# Swapping side chains on a minibinder for a four-helix bundle

The target is a four-helix bundle protein from the Patescibacteria group: MRTFRFLELPVYKDGKSFYRKCLFLTKNLNKQYWELGDQLRRAALSVCLNIAEGSAKYSDKDFKRFLENSLGSINEAIACLDIAYDNSLIKKATYEDLKVLAESITKQLEGLAKKLRSS

The starting design is an 82-residue minibinder: DGELKLIFVYLPEDEEAVARITVYERDGKYIVVIAGLFFLDENDVDGVAMAVWAEEYDEEKSEEEYKEIMKEFIEEVKEALN

Backbone model:
């Protein structure tokens, strides 16, 4: 039997929440915005999967690299959200809530990466 | 630095999970990581679980062998969530 573990740190909870919210908000986009929705969903999923994969690495160097990949994915998701908002696809309150959550995730990832760096 | 050998995302037909397997070669070893999201309640943003599995092998496995490992991971996590 293989041994797996559940991921329950705050950054994982925020990542999952961010992903689910991106799924909900992109559910019924107009045809011309389907690719934008797909990009946002893929970026948000990548945030979660990169954080999870990073947690399983055997060295601090590997973990730092996956945290950096996760930061790239969150920035891509933010870019998609900016476009969606600029095109009136999401309401201001929704956009601001997601930006706050993305900022929280970013700060948590940067903190973890800083903790793992050799000085 | 590890050399990426395989990366594959699997979405079961029941849509109750999504998982990614990543395989790196480093120093003659094959590091395999599977990360997954598991959807417990489609109406609840907190109804998602995340799980990770990792293992190291001395030998490269076939793509079909990795797919079986991924399916076993999904089944075991789903069972644990019941």
């Amino acid at each position: 039997m293989r041994t797996f573990r559940f991921l329950e740190l705050p950054v994982y909870k925020d990542g999952k929440s961010f992903y689910r919210k991106c799924l909900f908000l992109t559910k019924n986009l107009n045809k011309q915005y389907w690719e934008l929705g797909d990009q946002l969903r893929r970026a948000a999923l990548s945030v979660c999967l990169n954080i999870a994969e990073g947690s399983a690495k055997y060295s601090d160097k590997d973990f730092k690299r996956f945290l950096e990949n996760s930061l790239g994915s969150i920035n891509e998701a933010i870019a998609c959200l900016d476009i969606a908002y600029d095109n009136s696809l999401i309401k201001k309150a929704t956009y601001e809530d997601l930006k706050v959550l993305a900022e929280s995730i970013t700060k948590q990832l940067e903190g973890l990466a800083k903790k793992l760096r050799s000085s | 630095d590890g050399e990426l050998k395989l990366i594959f995302v699997y979405l079961p037909e029941d849509e109750e999970a999504v998982a990614r397997i990543t395989v790196y070669e480093r120093d003659g070893k094959y590091i395999v990581v599977i990360a997954g999201l598991f959807f417990l309640d489609e109406n609840d943003v907190d109804g998602v679980a995340m799980a990770v599995w990792a293992e190291e092998y001395d030998e490269e496995k076939s793509e079909e062998e990795y797919k079986e490992i991924m399916k076993e991971f999904i089944e075991e996590v789903k069972e644990a969530l019941n």

The site combines the target's N-terminal loop, including Phe4, Phe6 and Leu7, with a helical surface running past Tyr19, Leu45, Glu53 and Phe66. The binder lays its sheet against that surface, pairs strand 4 with the loop, and covers Phe4 and Phe6 with its helix.

All structures and binding outcomes here come from computation, and none has been measured. Each candidate is built from and compared with the best design so far, and its swaps are kept only if it ranks better.

## Alanine 35 to proline, valine 48 to isoleucine

This candidate ranks far worse, with no reliable pose. The binder's Ala35 grazed target Leu49, Ala52 and Glu53, while Val48 lay against target Lys16 and Arg20. Proline lacks a backbone NH and may disrupt strand 3, though the isoleucine could contribute.

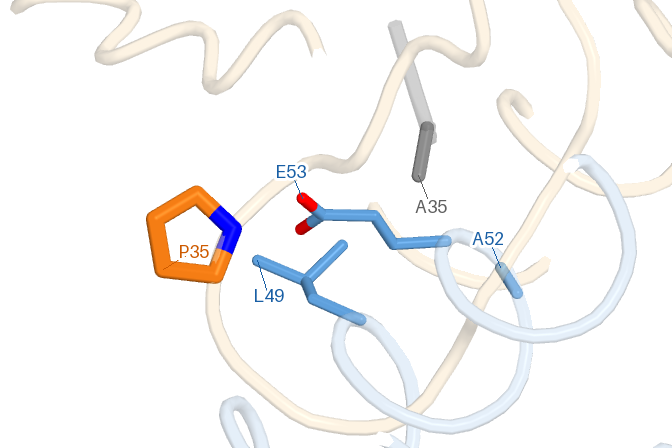
Alanine 35 to proline, overlaid on the earlier pose by target Leu49, Ala52 and Glu53, with the old side chain gray, the new orange and the target blue. Here and below, any dashes link polar atoms that lie close in one sampled model; the text follows the consensus of the predictions, so the two can differ.

## Valine 33 to isoleucine, alanine 51 to valine

These swaps are predicted to be neutral. On strand 3, Ile33 keeps target Glu53 and Ala56 and reaches Tyr58. On strand 4, Val51 adds target Phe4 to Phe6. Both positions seem to accept a little more hydrophobic bulk without profiting from it.

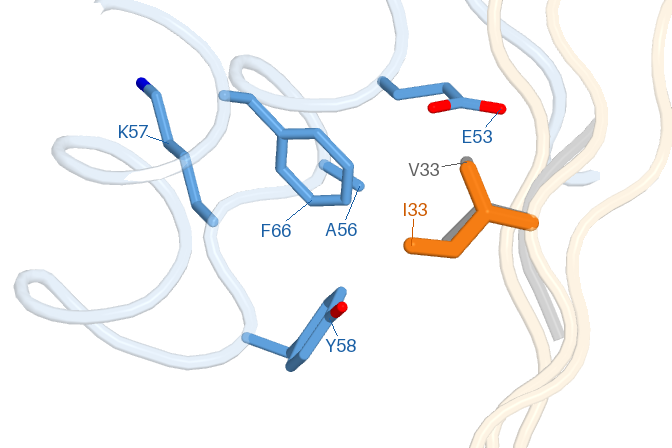
Valine 33 to isoleucine, near target Glu53, Ala56 and Tyr58.

## Glutamate 72 to aspartate, glutamate 76 to arginine

The pair is predicted to be strongly deleterious, and the binder finds no dependable placement. On its helix, Glu72 formed a salt bridge with target Arg2, and Glu76 rested on target Phe4. A new positive charge near Arg2 may be repelled.

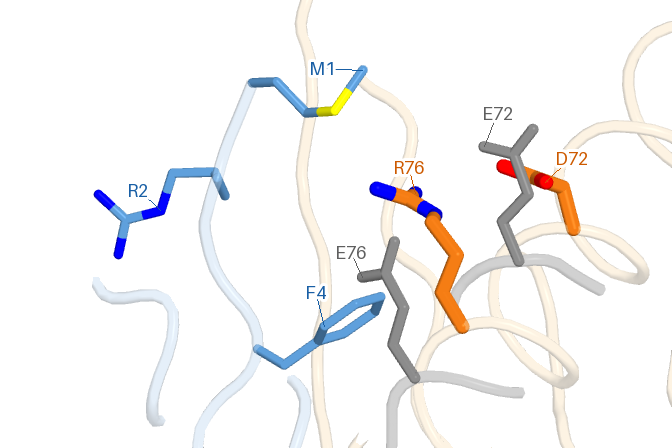
Glutamate 72 to aspartate and glutamate 76 to arginine, near target Arg2 and Phe4.

## Phenylalanine 39 to tyrosine, glutamate 72 to aspartate

This candidate ranks worse. Tyr39, on strand 3, still lies against target Tyr19, adds a hydrogen bond to it and touches target Arg20. Asp72 keeps the Arg2 salt bridge. These contacts don't explain the decline, but the surviving pose points to Arg76 as the previous candidate's bigger problem.

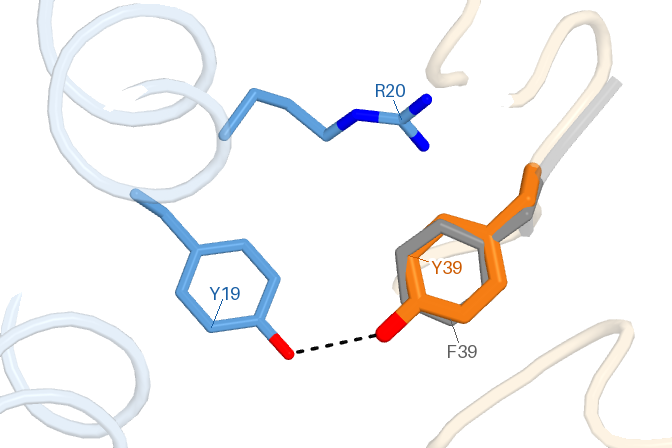
Phenylalanine 39 to tyrosine, beside target Tyr19 and Arg20.

## Aspartate 14 to serine, valine 45 to proline, lysine 61 to leucine

The trio is predicted to strengthen binding and is carried forward. All three sit in loops, and only position 45 even brushes the target, at Arg20, both before and after. Elsewhere, the binder's Glu3 replaces Asp1 in a salt bridge with target Arg65, and its Leu4 meets target Phe66. Proline may stiffen its loop, but no single swap can be credited.

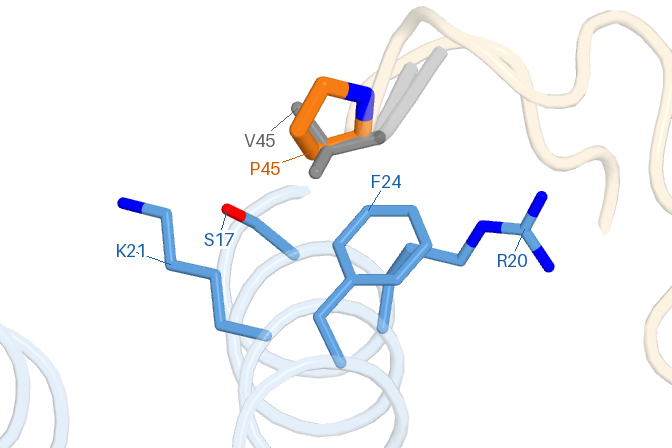
Valine 45 to proline, near target Arg20 and Lys21.

## Leucine 11 to serine, tryptophan 53 to aspartate

Together these are predicted to destabilize the complex. Ser11 loses the loop contact that leucine made with target Leu45. On strand 4, tryptophan spanned target Arg2, Thr3 and Phe4, whereas aspartate hydrogen-bonds to Thr3 and gives up Arg2. The new bond probably cannot repay the lost nonpolar surface.

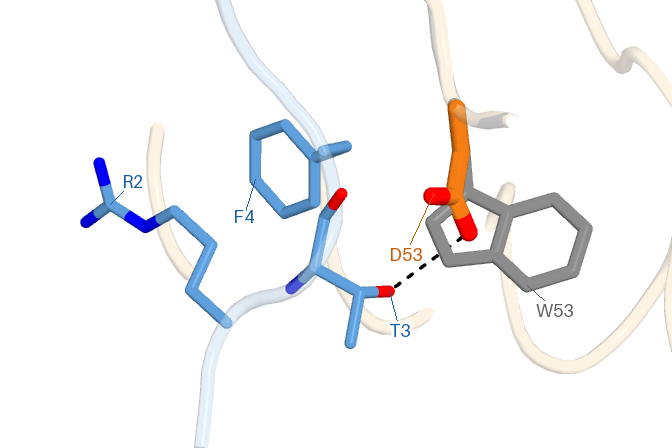
Tryptophan 53 to aspartate, beside target Arg2, Thr3 and Phe4.

## Alanine 49 to threonine, valine 52 to threonine

The two strand 4 swaps rank worse. Thr49 still touches target Phe6. Thr52 keeps its backbone bond to target Arg5 and its contact with Leu7, but trades packing on Arg5 for target Ala52 and Ala56. Hydroxyl groups may be costly in these greasy surroundings.

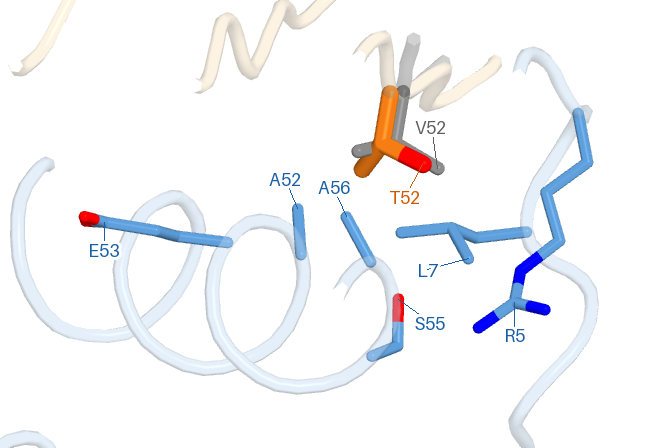
Valine 52 to threonine, among target Arg5, Leu7, Ala52 and Ala56.

## Glutamate 42 to alanine, tyrosine 57 to arginine, leucine 81 to valine

This combination is predicted to weaken binding sharply. Ala42 loses a faint loop contact with target Arg20, strand 4's position 57 stays off the target, and Val81 still meets target Phe6 from the helix. Contacts shift around the target's N-terminal loop, but don't account for so large a drop.

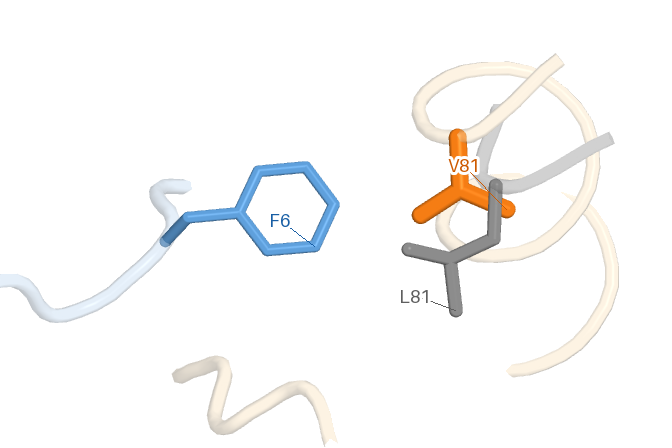
Leucine 81 to valine, against target Phe6.

## Tyrosine 24 to tryptophan, leucine 37 to asparagine

The candidate ranks far worse and yields no trustworthy pose. On strand 2, Tyr24 hydrogen-bonded to target Glu53 and leaned on Phe66. On strand 3, Leu37 nestled among target Tyr19, Leu45 and Cys48. Polar asparagine likely suits that patch poorly, and tryptophan cannot reproduce tyrosine's hydroxyl.

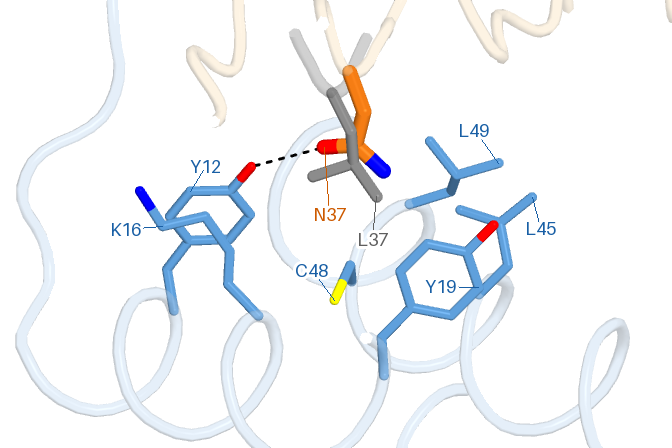
Leucine 37 to asparagine, among target Tyr19, Leu45 and Cys48.

## Glutamate 3 to tryptophan, valine 48 to glutamine, tryptophan 53 to valine

These swaps are predicted to be deleterious. Trp3 forfeits the loop's salt bridge with target Arg65, and Val53 no longer reaches target Arg2. Gln48 preserves valine's contacts with target Lys16, so the other two are likelier causes.

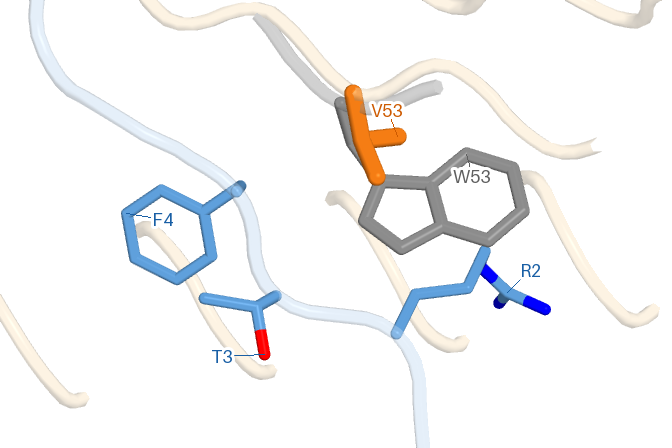
Tryptophan 53 to valine, beside target Arg2, Thr3 and Phe4.

## Glutamate 3 to threonine, valine 33 to arginine

Here the design ranks far worse, and its placement becomes uncertain. Threonine lacks the charge that paired with target Arg65. Val33 sat against target Glu53, and although arginine offers a complementary charge, it may be too long to fit. Trp3 lost the same salt bridge yet kept a pose, which casts suspicion on Arg33.

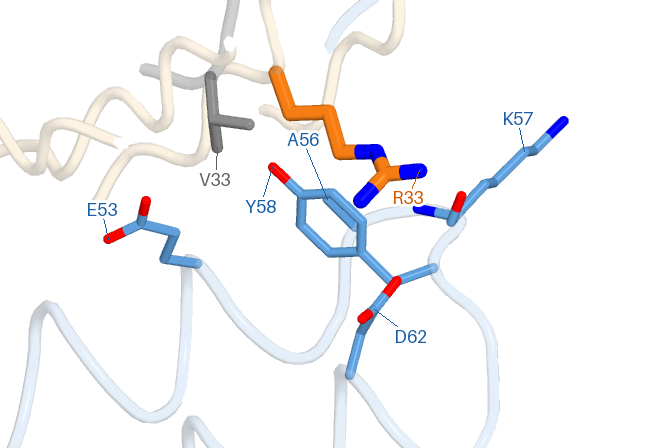
Valine 33 to arginine, overlaid on the earlier pose near target Glu53, Ala56 and Tyr58.

## Leucine 4 to lysine, glutamate 76 to isoleucine

The pair is predicted to destabilize the complex markedly. The loop's Leu4 lay against target Asp62 and Phe66. Lysine keeps Phe66 but turns to bond with target Asn50 and Glu53, while the neighboring Glu3 loses its salt bridge. Ile76 still touches target Phe4. Lysine may be crowding a glutamate already served by the binder's strand 2.

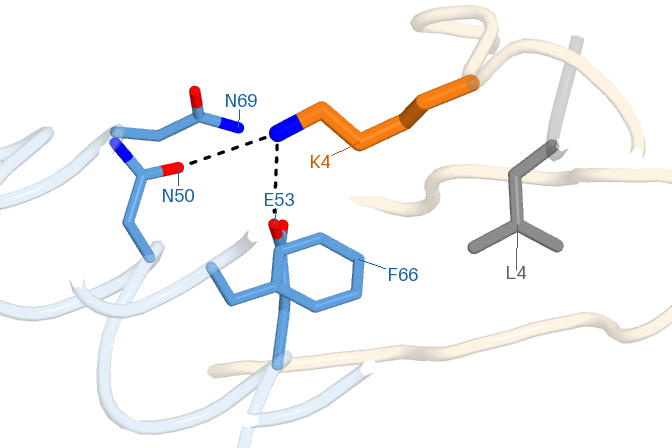
Leucine 4 to lysine, with the old binder overlaid on the new pose, near target Asn50, Glu53 and Phe66.

## Valine 9 to serine, glutamate 60 to proline

This candidate is predicted to be beneficial and becomes the best design so far. Neither position 9, on strand 1, nor position 60, in a loop, steadily touches the target before or after. Contacts don't explain the gain, though proline might steady the binder's own fold.

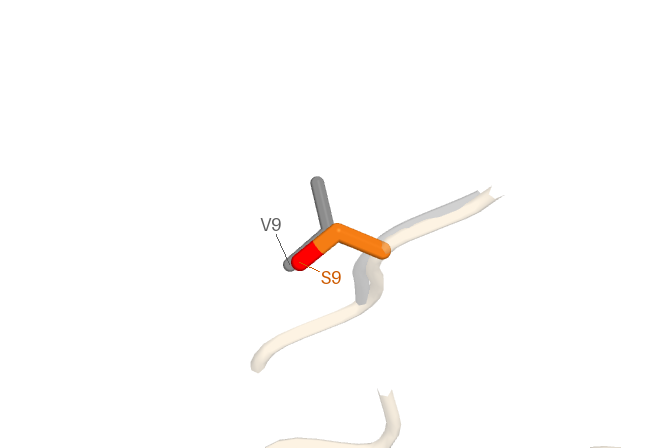
Valine 9 to serine, with no target residue close enough to draw.

## Tyrosine 10 to histidine, proline 12 to aspartate

The outcome is predicted to be neutral. These strand 1 and loop positions make no lasting target contact in either form. The binder's Arg20 loses a hydrogen bond to the backbone of target Leu49, apparently at little cost.

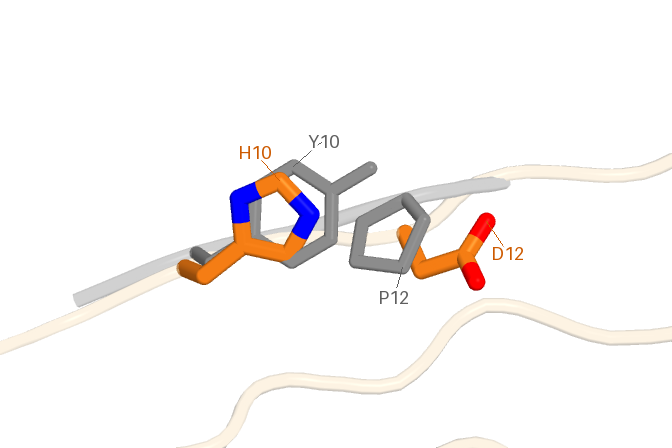
Tyrosine 10 to histidine and proline 12 to aspartate, with no target residue nearby.

## Tyrosine 10 to histidine, proline 12 to aspartate, glutamate 68 to lysine

With this helix swap added, the design again ranks about the same. Position 68 stays clear of the target with either charge, which probably explains why the reversal is tolerated.

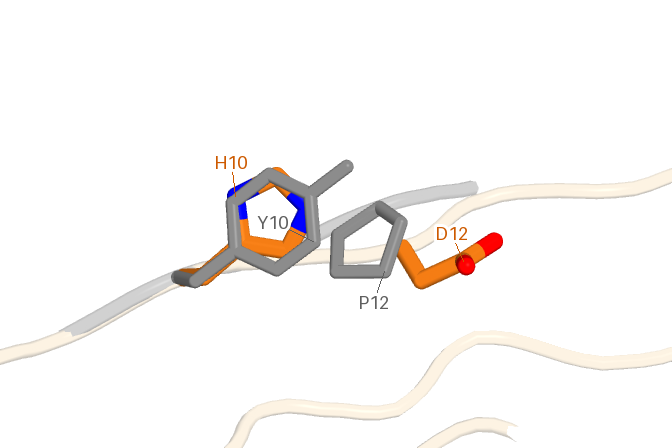
Tyrosine 10 to histidine and proline 12 to aspartate, again away from the target.

## Valine 18 to isoleucine, alanine 35 to glutamine

These swaps are predicted to weaken binding. Ile18, on strand 2, keeps target Leu45. Ala35 touched only target Ala52, while glutamine also reaches Glu53 and hydrogen-bonds to Leu49's backbone. However, the binder's Thr22 loses Glu53 and its Leu11 loses Leu45, suggesting that added bulk displaces neighbors.

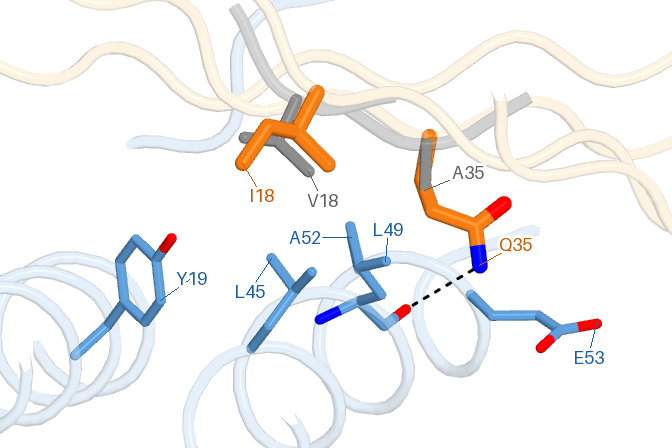
Alanine 35 to glutamine and valine 18 to isoleucine, near target Leu45, Leu49, Ala52 and Glu53.

## Leucine 4 to valine, methionine 50 to threonine

The candidate ranks far worse. Leu4 covered target Tyr58, Asp62 and Phe66, whereas valine only skims Asp62 and Arg65. On strand 4, Thr50 keeps target Leu7 and Tyr12 but loses methionine's reach to Lys16, Cys48 and Ala52. Both shorter side chains probably leave gaps.

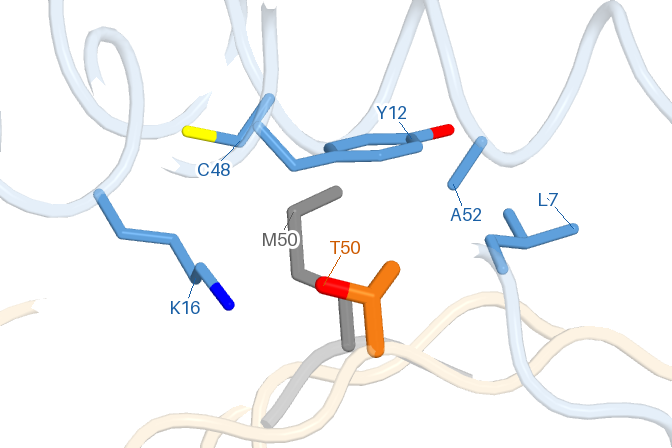
Methionine 50 to threonine, among target Leu7, Tyr12, Lys16, Cys48 and Ala52.

## Leucine 6 to lysine, tyrosine 10 to histidine, lysine 78 to leucine

This set is predicted to leave binding essentially unchanged. None of these strand 1 and helix positions holds a target contact before or after, and small losses at the binder's Arg20 and Thr22 seem tolerable.

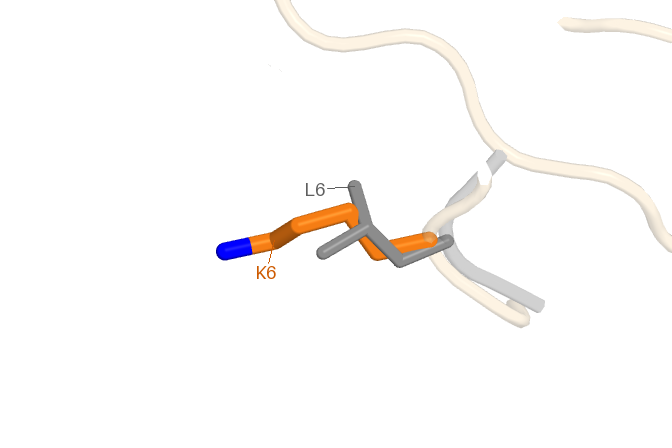
Leucine 6 to lysine, with no target residue nearby.

## The final design and the target's preferences

The best design overall is: DGELKLIFSYLPESEEAVARITVYERDGKYIVVIAGLFFLDENDPDGVAMAVWAEEYDEPLSEEEYKEIMKEFIEEVKEALN

It carries Ser9, Ser14, Pro45, Pro60 and Leu61, ranks far better than the start, and has a confidently predicted interface. None of the five steadily contacts the target, so their benefit is probably indirect.

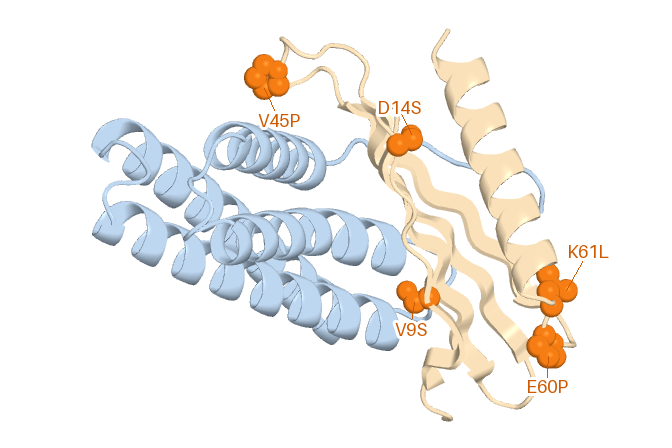
The final complex, with the target pale blue, the binder pale orange and the changed side chains as orange spheres.

The predictions favor keeping strand 4's backbone paired with target Arg5 and Leu7, with long, nonpolar Met50 reaching toward target Cys48 and broad Trp53 covering the N-terminal loop. They also favor hydrophobic binder residues at 37, against target Tyr19 and Leu45, at 4, against target Phe66, and at 49, 51, 73, 77, 80 and 81, around target Phe4 and Phe6. Binder position 35 appears best small, and 33 suits valine or isoleucine. The binder's Arg20, Thr22 and Tyr24 supply polar partners for target Glu53, while its Arg26 pairs with target Asp62.

Since swaps came in groups, individual blame is tentative. Still, the predictions disfavor shrinking the large nonpolar residues, making them polar, putting proline at 35, or placing arginine at 33 or 76. Extra hydrogen bonds to the target repeatedly fail to deliver a better-ranked design.